# Tuning a minibinder against a peroxiredoxin

The target is thioredoxin-dependent peroxiredoxin from Bacillota.

Target sequence: MNYDFNLYSSQREGVSLENYKGKKLVLYFYPKDNTPGCTMEAIEFGELYDEFKKLDVEVVGISRDGVKSHKNFTAKHNLPFELLSDKDREISGQYGLLSPTKMYGKDAIKTERATFIFDEESNMIKEFRNVKPAGHAQEVLDYLKSLE

Starting binder: DNEELFEAYERFRKIVETDPGNDVAAIDEAFDAFKEEVIELDPEEITPEIRRMFEEAARIVEAVRAR

Co-folded model of the target and the binder:
């Protein structure tokens, strides 16, 4: 499966997996900025960010929101990591995270909350699917520590 | 805080309330914007209030399309 992308982020443009080579990468997909669950997940990753850095691991979030929304969300919660803008959910679709559904009889497409871990050469080594926000950042950190 | 969700709902309501010709395309677009805010909530985040808002908006859209 091709996991690569080329996206704008809260910090820069033209970001791909190549930009993170040399370190493990935690790439976490979340549905949308500012919802309660997405806010909790982002804050928990932020609270543990120093622990990820000690392991030489980068953390990056990705959602359908635009760069302006990501910058605002980052500033509001003092998030120390980069947020990628997947505006048409093309990359979420490429990762198999989009599900057709009915919401009170109306067609919709739901974005799955998931986390992917890439090694220092950008090979995908672990995926977490159907993620619940609470406690997930710690779950990811625990997994990374188990690799030591 | 669901500020963006409530703003999308209010925008939808305003279009419906101030459109004497009931521009179906504009109403559909505003409803789709509101729907996109609700679908991305986790199931436990859909409060009874948000559910009622969505069901009411859906009824309005159905009524407009039936005209």
């Amino acid at each position: 499966m091709n996991y690569d992308f080329n996206l704008y982020s809260s910090q820069r443009e033209g970001v791909s997996l190549e930009n993170y080579k040399g370190k493990k990468l935690v790439l976490y997909f979340y549905p949308k900025d500012n919802t309660p669950g997405c806010t909790m997940e982002a804050i928990e990753f932020g609270e543990l960010y120093d622990e990820f850095k000690k392991l030489d691991v980068e953390v990056v979030g990705i959602s359908r929101d635009g760069v302006k929304s990501h910058k605002n969300f980052t500033a509001k919660h003092n998030l120390p990591f980069e947020l990628l803008s997947d505006k048409d959910r093309e990359i979420s679709g490429q990762y198999g995270l989009l599900s057709p559904t009915k919401m009170y009889g109306k067609d919709a497409i739901k974005t799955e909350r998931a986390t992917f871990i890439f090694d220092e050469e950008s090979n995908m080594i672990k995926e977490f699917r159907n993620v619940k926000p609470a406690g997930h950042a710690q779950e990811v950190l625990d997994y990374l520590k188990s690799l030591e | 805080d669901n500020e963006e969700l409530f703003e999308a709902y209010e925008r939808f309501r305003k279009i419906v309330e101030t459109d004497p010709g009931n521009d179906v395309a504009a109403i559909d677009e505003a409803f789709d914007a509101f729907k996109e805010e609700v679908i991305e909530l986790d199931p436990e985040e859909i409060t009874p209030e948000i559910r009622r808002m969505f069901e009411e908006a859906a009824r309005i859209v159905e009524a407009v399309r039936a005209r």

All structures and binding changes here are computed rather than measured.

## The second helix and its neighbours

Q: Would you expect the binder mutations Lys35Tyr and Glu40Trp to destabilise the complex?

A: Yes, it is likely destabilised. In the binder's second helix, Lys35 lies against target Met103 and hydrogen-bonds to the Asp107 backbone, while Glu40 forms salt bridges with target Arg64 and Arg89. Neither aromatic can make a salt bridge, but the variant cannot be placed reliably, so the cause is uncertain.

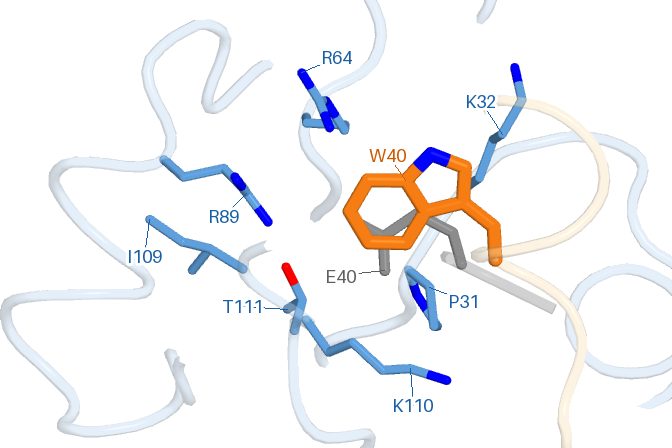
Glu40Trp near target Arg64 and Arg89, with the old side chain gray, the new one orange and target residues blue. Each close-up shows one of several predicted models, with close polar atoms joined by dashes; some don't hold up in repeat predictions, and the text doesn't count them.

Q: Do Ile39Val and Phe54Met compromise recognition of the target?

A: No, predicted recognition improves. Val39 keeps isoleucine's contacts with target Met103, Ala108 and Lys110. In the third helix, Met54 retains target Met103 and Tyr104 but leaves Lys106, whose salt bridge switches from binder Glu62 to Asp32. Neither mutation can take sole credit, but together they give the new parent sequence.

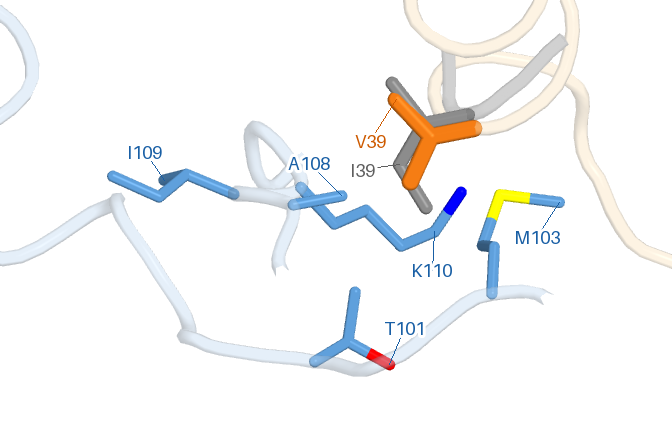
Ile39Val beside target Met103, Ala108 and Lys110.

Q: Are Lys35Asp, Glu37Ala, Leu41Ile and Arg51Phe together affinity-enhancing, affinity-reducing or affinity-neutral?

A: Strongly affinity-reducing, by prediction. Lys35 loses the long chain that reaches target Met103, and Glu37 the charge that pairs with target Lys32. Leu41, against target Thr35, changes shape, while Arg51 only grazes target Tyr104 to begin with. No dependable binding mode emerges to tell these effects apart.

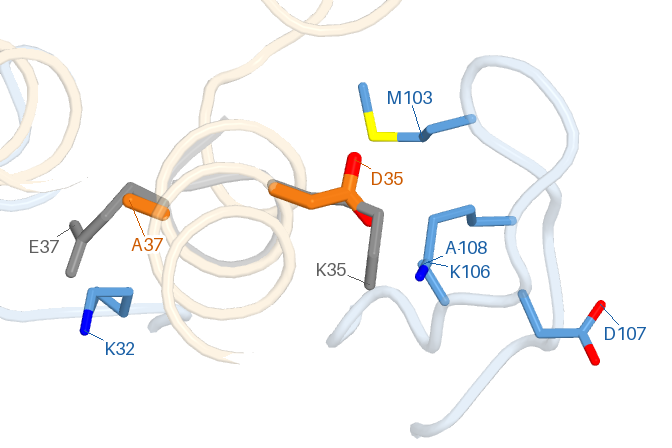
Lys35Asp and Glu37Ala, laid onto the parent sequence's pose, near target Lys32, Met103 and Lys106.

Q: Is it true that Leu41Val and Arg51Lys would leave binding unaffected?

A: No, predicted binding drops. In the loop after the second helix, Leu41 rests on target Thr35 and hydrogen-bonds through its backbone to target Lys110. The shorter valine only brushes both. Position 51 stays marginal, so lost reach at 41 is the likelier explanation.

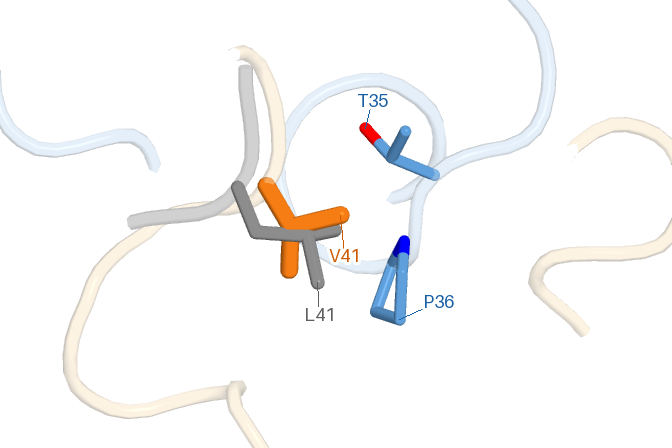
Leu41Val beside target Thr35 and Pro36.

## The N-terminus and the middle of the binder

Q: Would you expect Asn2Tyr and Lys35Arg to destabilise the complex?

A: No, stability likely stays about the same. Tyr2 preserves the backbone hydrogen bond to target Asn34 and the contact with Pro36. Arg35 takes over lysine's contacts, though its charge sits near target Lys106. The parent sequence stays as it is.

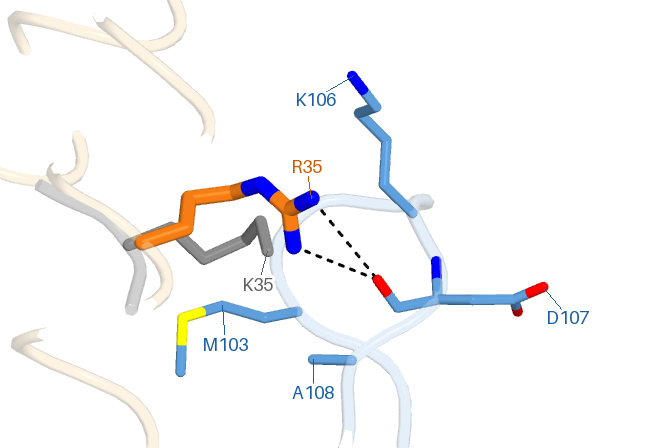
Lys35Arg among target Met103, Lys106 and Asp107.

Q: Do Asn2Tyr, Pro20Leu, Glu40Asp and Arg51Glu compromise recognition?

A: Yes, in the prediction they do. Asp40 keeps its charge but, one carbon shorter, loses the salt bridges to target Arg64 and Arg89. Tyr2 drifts off the target, and the backbone bond from binder Leu41 to target Lys110 disappears. Positions 20 and 51 have little or no contact either way.

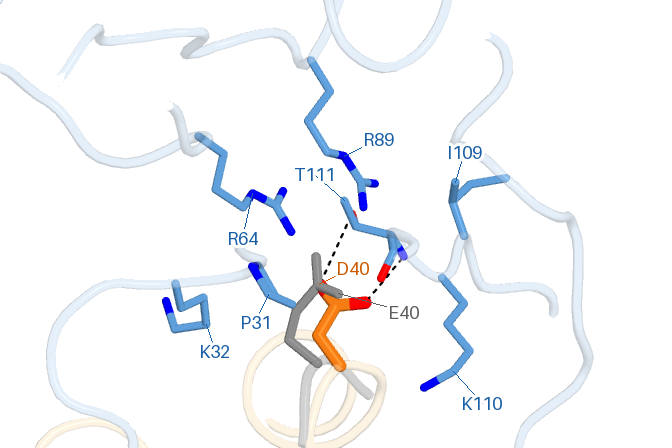
Glu40Asp near target Arg64, Arg89 and Thr111.

Q: How would you categorise Asn2Val, Glu4His, Glu40Ser and Leu41Trp as a set?

A: They are predicted to reduce affinity. Val2 leaves target Asn34 and Pro36, and His4, in the first helix, touches Asn34 without glutamate's hydrogen bond. Ser40 gives up both arginine salt bridges, while Trp41 reaches target Pro36 but loses the backbone bond to Lys110. Any of these could contribute.

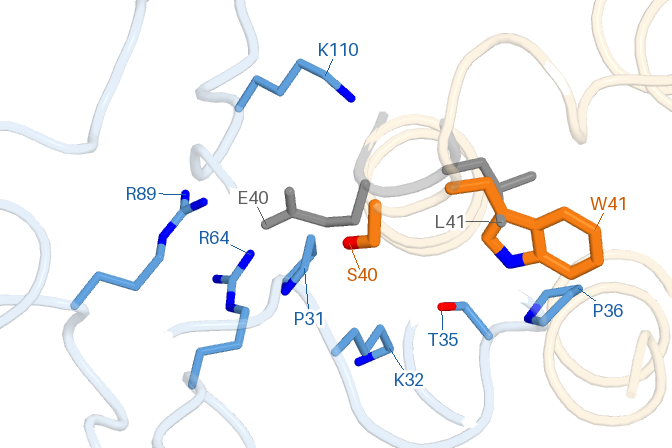
Glu40Ser and Leu41Trp near target Lys32, Thr35, Arg64 and Arg89.

## The loop between the second and third helices

Q: Would Lys35Arg and Glu45Asp leave binding unaffected?

A: No, binding is expected to rise, and both are carried forward. Arg35 keeps lysine's partners, and Asp45 still touches target Pro36 and hydrogen-bonds to the Gly37 backbone. Nearby, binder Asp42 gains contact with target Pro133. The shorter acid may seat the loop better, since Arg35 brought no gain alongside Tyr2, but it is never tested alone.

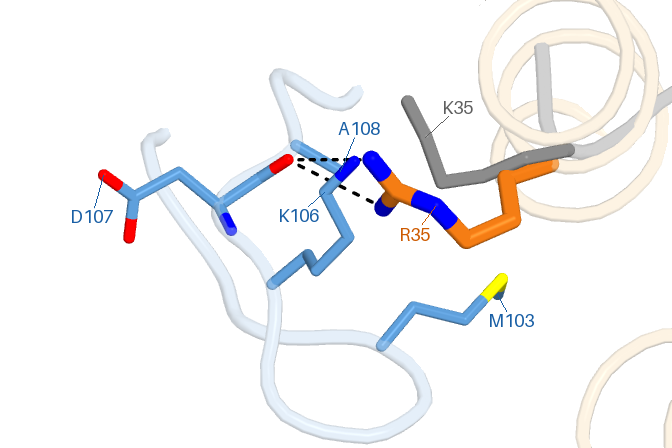
Lys35Arg beside target Met103, Lys106 and Asp107.

Q: Would you expect Asp42His to destabilise the complex?

A: Yes, likely by a large margin. Asp42 forms a salt bridge with target Arg113 and touches Pro133. Histidine is bulkier and lacks the negative charge, and the variant finds no convincing position on the target. That salt bridge probably anchors the loop.

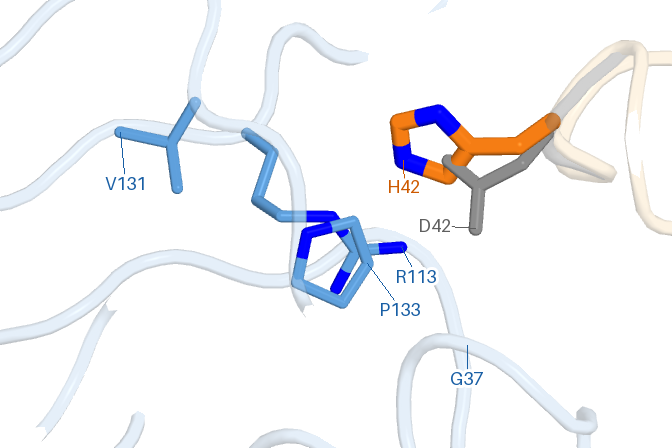
Asp42His near target Arg113 and Pro133.

Q: Does Leu41Trp alone compromise recognition?

A: Yes, modelled recognition suffers. Tryptophan keeps leucine's contacts with target Thr35 and Lys110 and adds Pro36. However, binder Asp1 loses target Pro36, Asn2 its bond to Asn34, and Asp42 its contact with Pro133. The large ring seems to displace its neighbours.

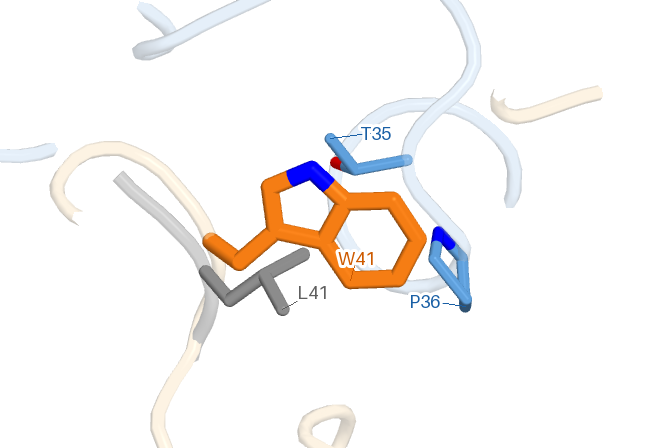
Leu41Trp beside target Thr35 and Pro36.

## Around the target's Met103 and Lys32

Q: Is Arg35Asn affinity-enhancing, affinity-reducing or affinity-neutral?

A: Affinity-reducing, as computed. Asparagine still touches target Met103 but loses arginine's contact with Lys106 and its hydrogen bond to the Asp107 backbone. Binder Val38 and Met54 also come off Met103. A short polar side chain apparently covers this patch poorly.

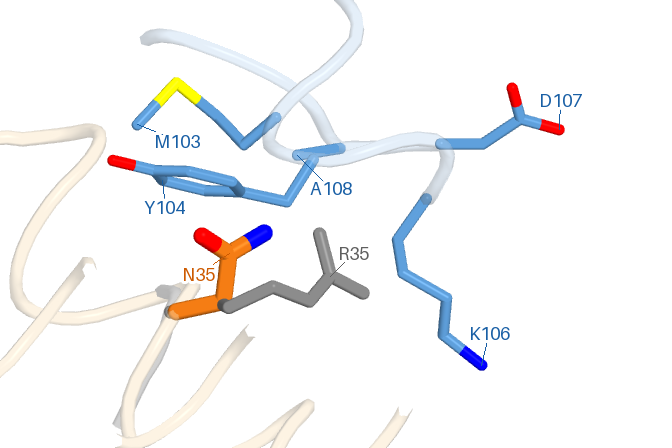
Arg35Asn near target Met103, Lys106 and Asp107.

Q: Is it true that Asp1Ile would leave binding unaffected?

A: No, predicted binding falls. Asp1 rests against target Pro36, whereas isoleucine finds no lasting partner, and binder Asn2 loses its backbone bond to target Asn34. This exposed end may suit a polar residue better.

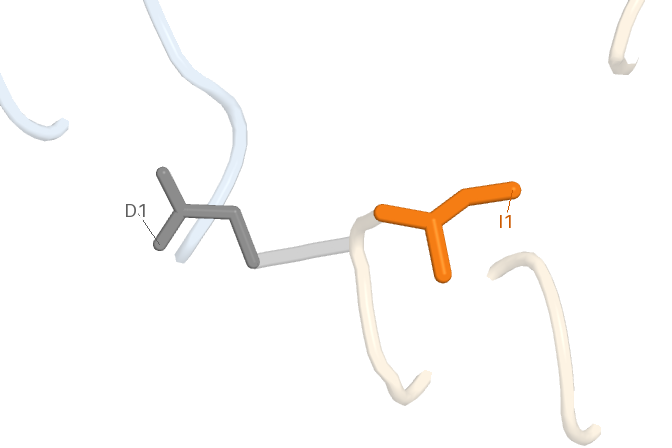
Asp1Ile, with the old binder laid onto the new pose and no target residue close enough to draw.

Q: Would you expect Glu37Ile to destabilise the complex?

A: No, it is likely stabilised, and Ile37 joins the parent sequence. This second-helix position gives up its salt bridge with target Lys32 but still lies against that residue, and binder Asp1 gains a hydrogen bond to target Thr39. Lysine's long hydrocarbon stem may favour a nonpolar neighbour.

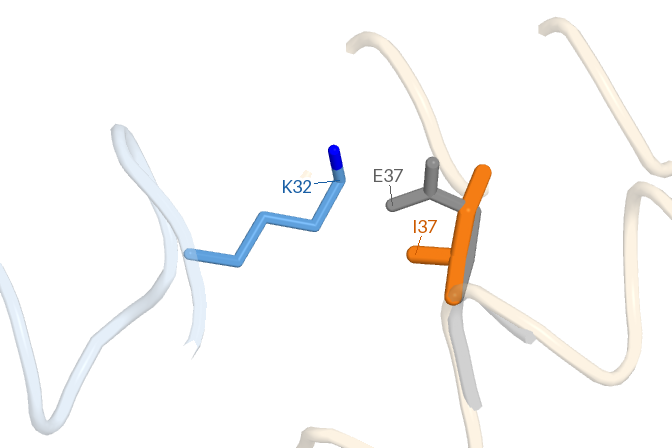
Glu37Ile beside target Lys32.

## Across the three helices

Q: Do Asn2Trp, Glu40Met, Arg51Ile and Ala58Phe compromise recognition?

A: Yes, severely, according to the prediction. Met40 touches target Pro31, Lys32 and Arg64 without glutamate's salt bridges or hydrogen bonds. Trp2 loses the backbone bond to target Asn34, and binder Asp1 lets go of target Pro36 and Thr39. Ile51 and Phe58 gain no partners beyond target Tyr104. The blame cannot be divided.

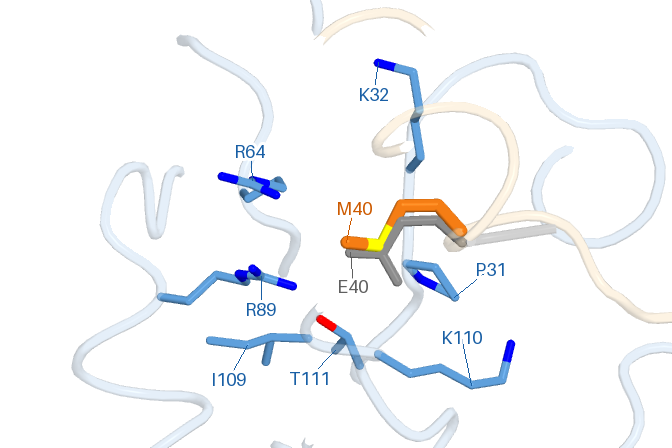
Glu40Met near target Pro31, Lys32, Arg64 and Arg89.

Q: How would you categorise Asn2Tyr, Arg35Phe, Glu40Ala and Ala58Lys together?

A: Affinity-enhancing in the prediction, so all four are kept. Phe35 covers target Met103, Lys106 and Ala108 without putting a positive charge beside Lys106. Lys58, in the third helix, adds a hydrogen bond to the target's Tyr104 backbone, and binder Glu3 now pairs with target Lys76. Tyr2 retains only target Pro36, and Ala40 abandons both arginine salt bridges, touching just Lys32. Those bridges are thus dispensable in this combination, though alanine itself may not help.

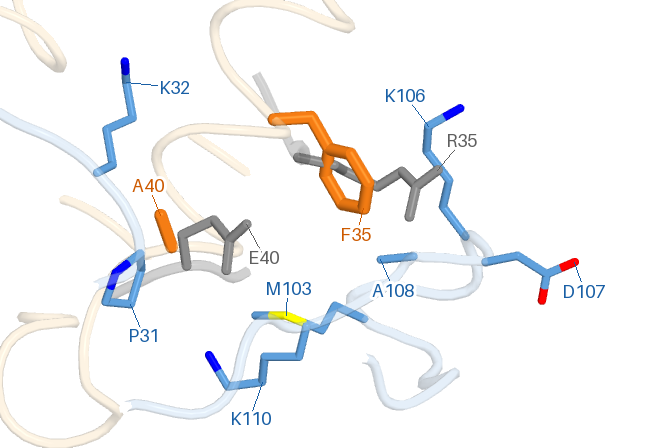
Glu40Ala and Arg35Phe near target Lys32, Met103, Lys106 and Ala108.

Q: Would Glu3Met, Glu4Phe, Asp32Gly and Lys58Met leave binding unaffected?

A: No, binding is expected to drop. Binder Glu3, Glu4 and Asp32 pair with target Lys76, Lys32 and Lys106 respectively, and their uncharged replacements lose all three salt bridges. Met58 cannot make lysine's hydrogen bond to target Tyr104. These polar links probably matter collectively.

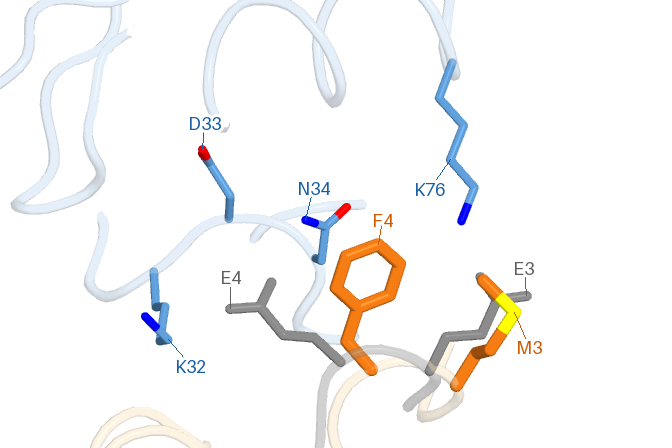
Glu4Phe and Glu3Met near target Lys32, Asn34 and Lys76.

Q: Would you expect Glu4Met and Phe35Pro to destabilise the complex?

A: Yes, a large loss of stability is predicted. Met4 touches target Lys32 but loses the salt bridge and the hydrogen bond to Asn34. Pro35 keeps only target Lys106, and binder Val39 loses its backbone bond to target Lys110. Proline may distort the second helix, though its effect is not isolated.

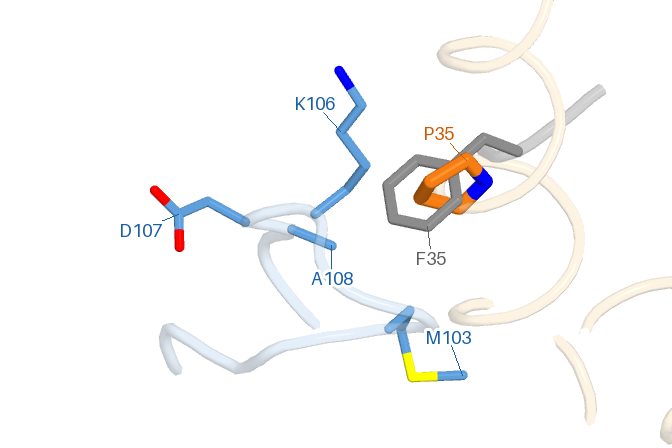
Phe35Pro near target Met103, Lys106 and Ala108.

## What this target wants

The best design is the parent sequence that gained Tyr2, Phe35, Ala40 and Lys58. It is predicted to bind far better than the starting binder, with a confidently modelled interface.

Final binder: DYEELFEAYERFRKIVETDPGNDVAAIDEAFDAFFEIVVALDPEDITPEIRRMMEEAKRIVEAVRAR

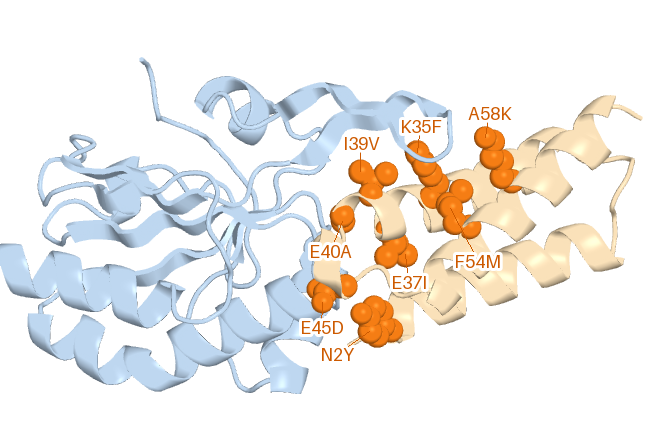
The whole final complex, with the target pale blue, the binder pale orange and side chains that differ from the start as orange spheres.

The predictions favour nonpolar cover around target Met103, Ala108 and Tyr104, supplied here by binder Phe35, Val39 and Met54. Position 35 seems to need reach: lysine, arginine and phenylalanine all serve, although tyrosine fares poorly when paired with Trp40. Isoleucine beats glutamate at 37, and Lys58 offers a hydrogen bond to the target backbone.

In the binder's loop, they favour an acid at 42 facing target Arg113, leucine at 41 and, less certainly, aspartate at 45. Backbone bonds from binder 39 and 41 to target Lys110 are worth preserving, as are the acids at 1, 3, 4 and 32 that meet target lysines. Position 40 can hold glutamate or, with the accompanying mutations, alanine.

They argue against replacing Asp42 with histidine, shrinking or enlarging Leu41, placing short polar residues or proline at 35, and trading the N-terminal acids for hydrophobic side chains.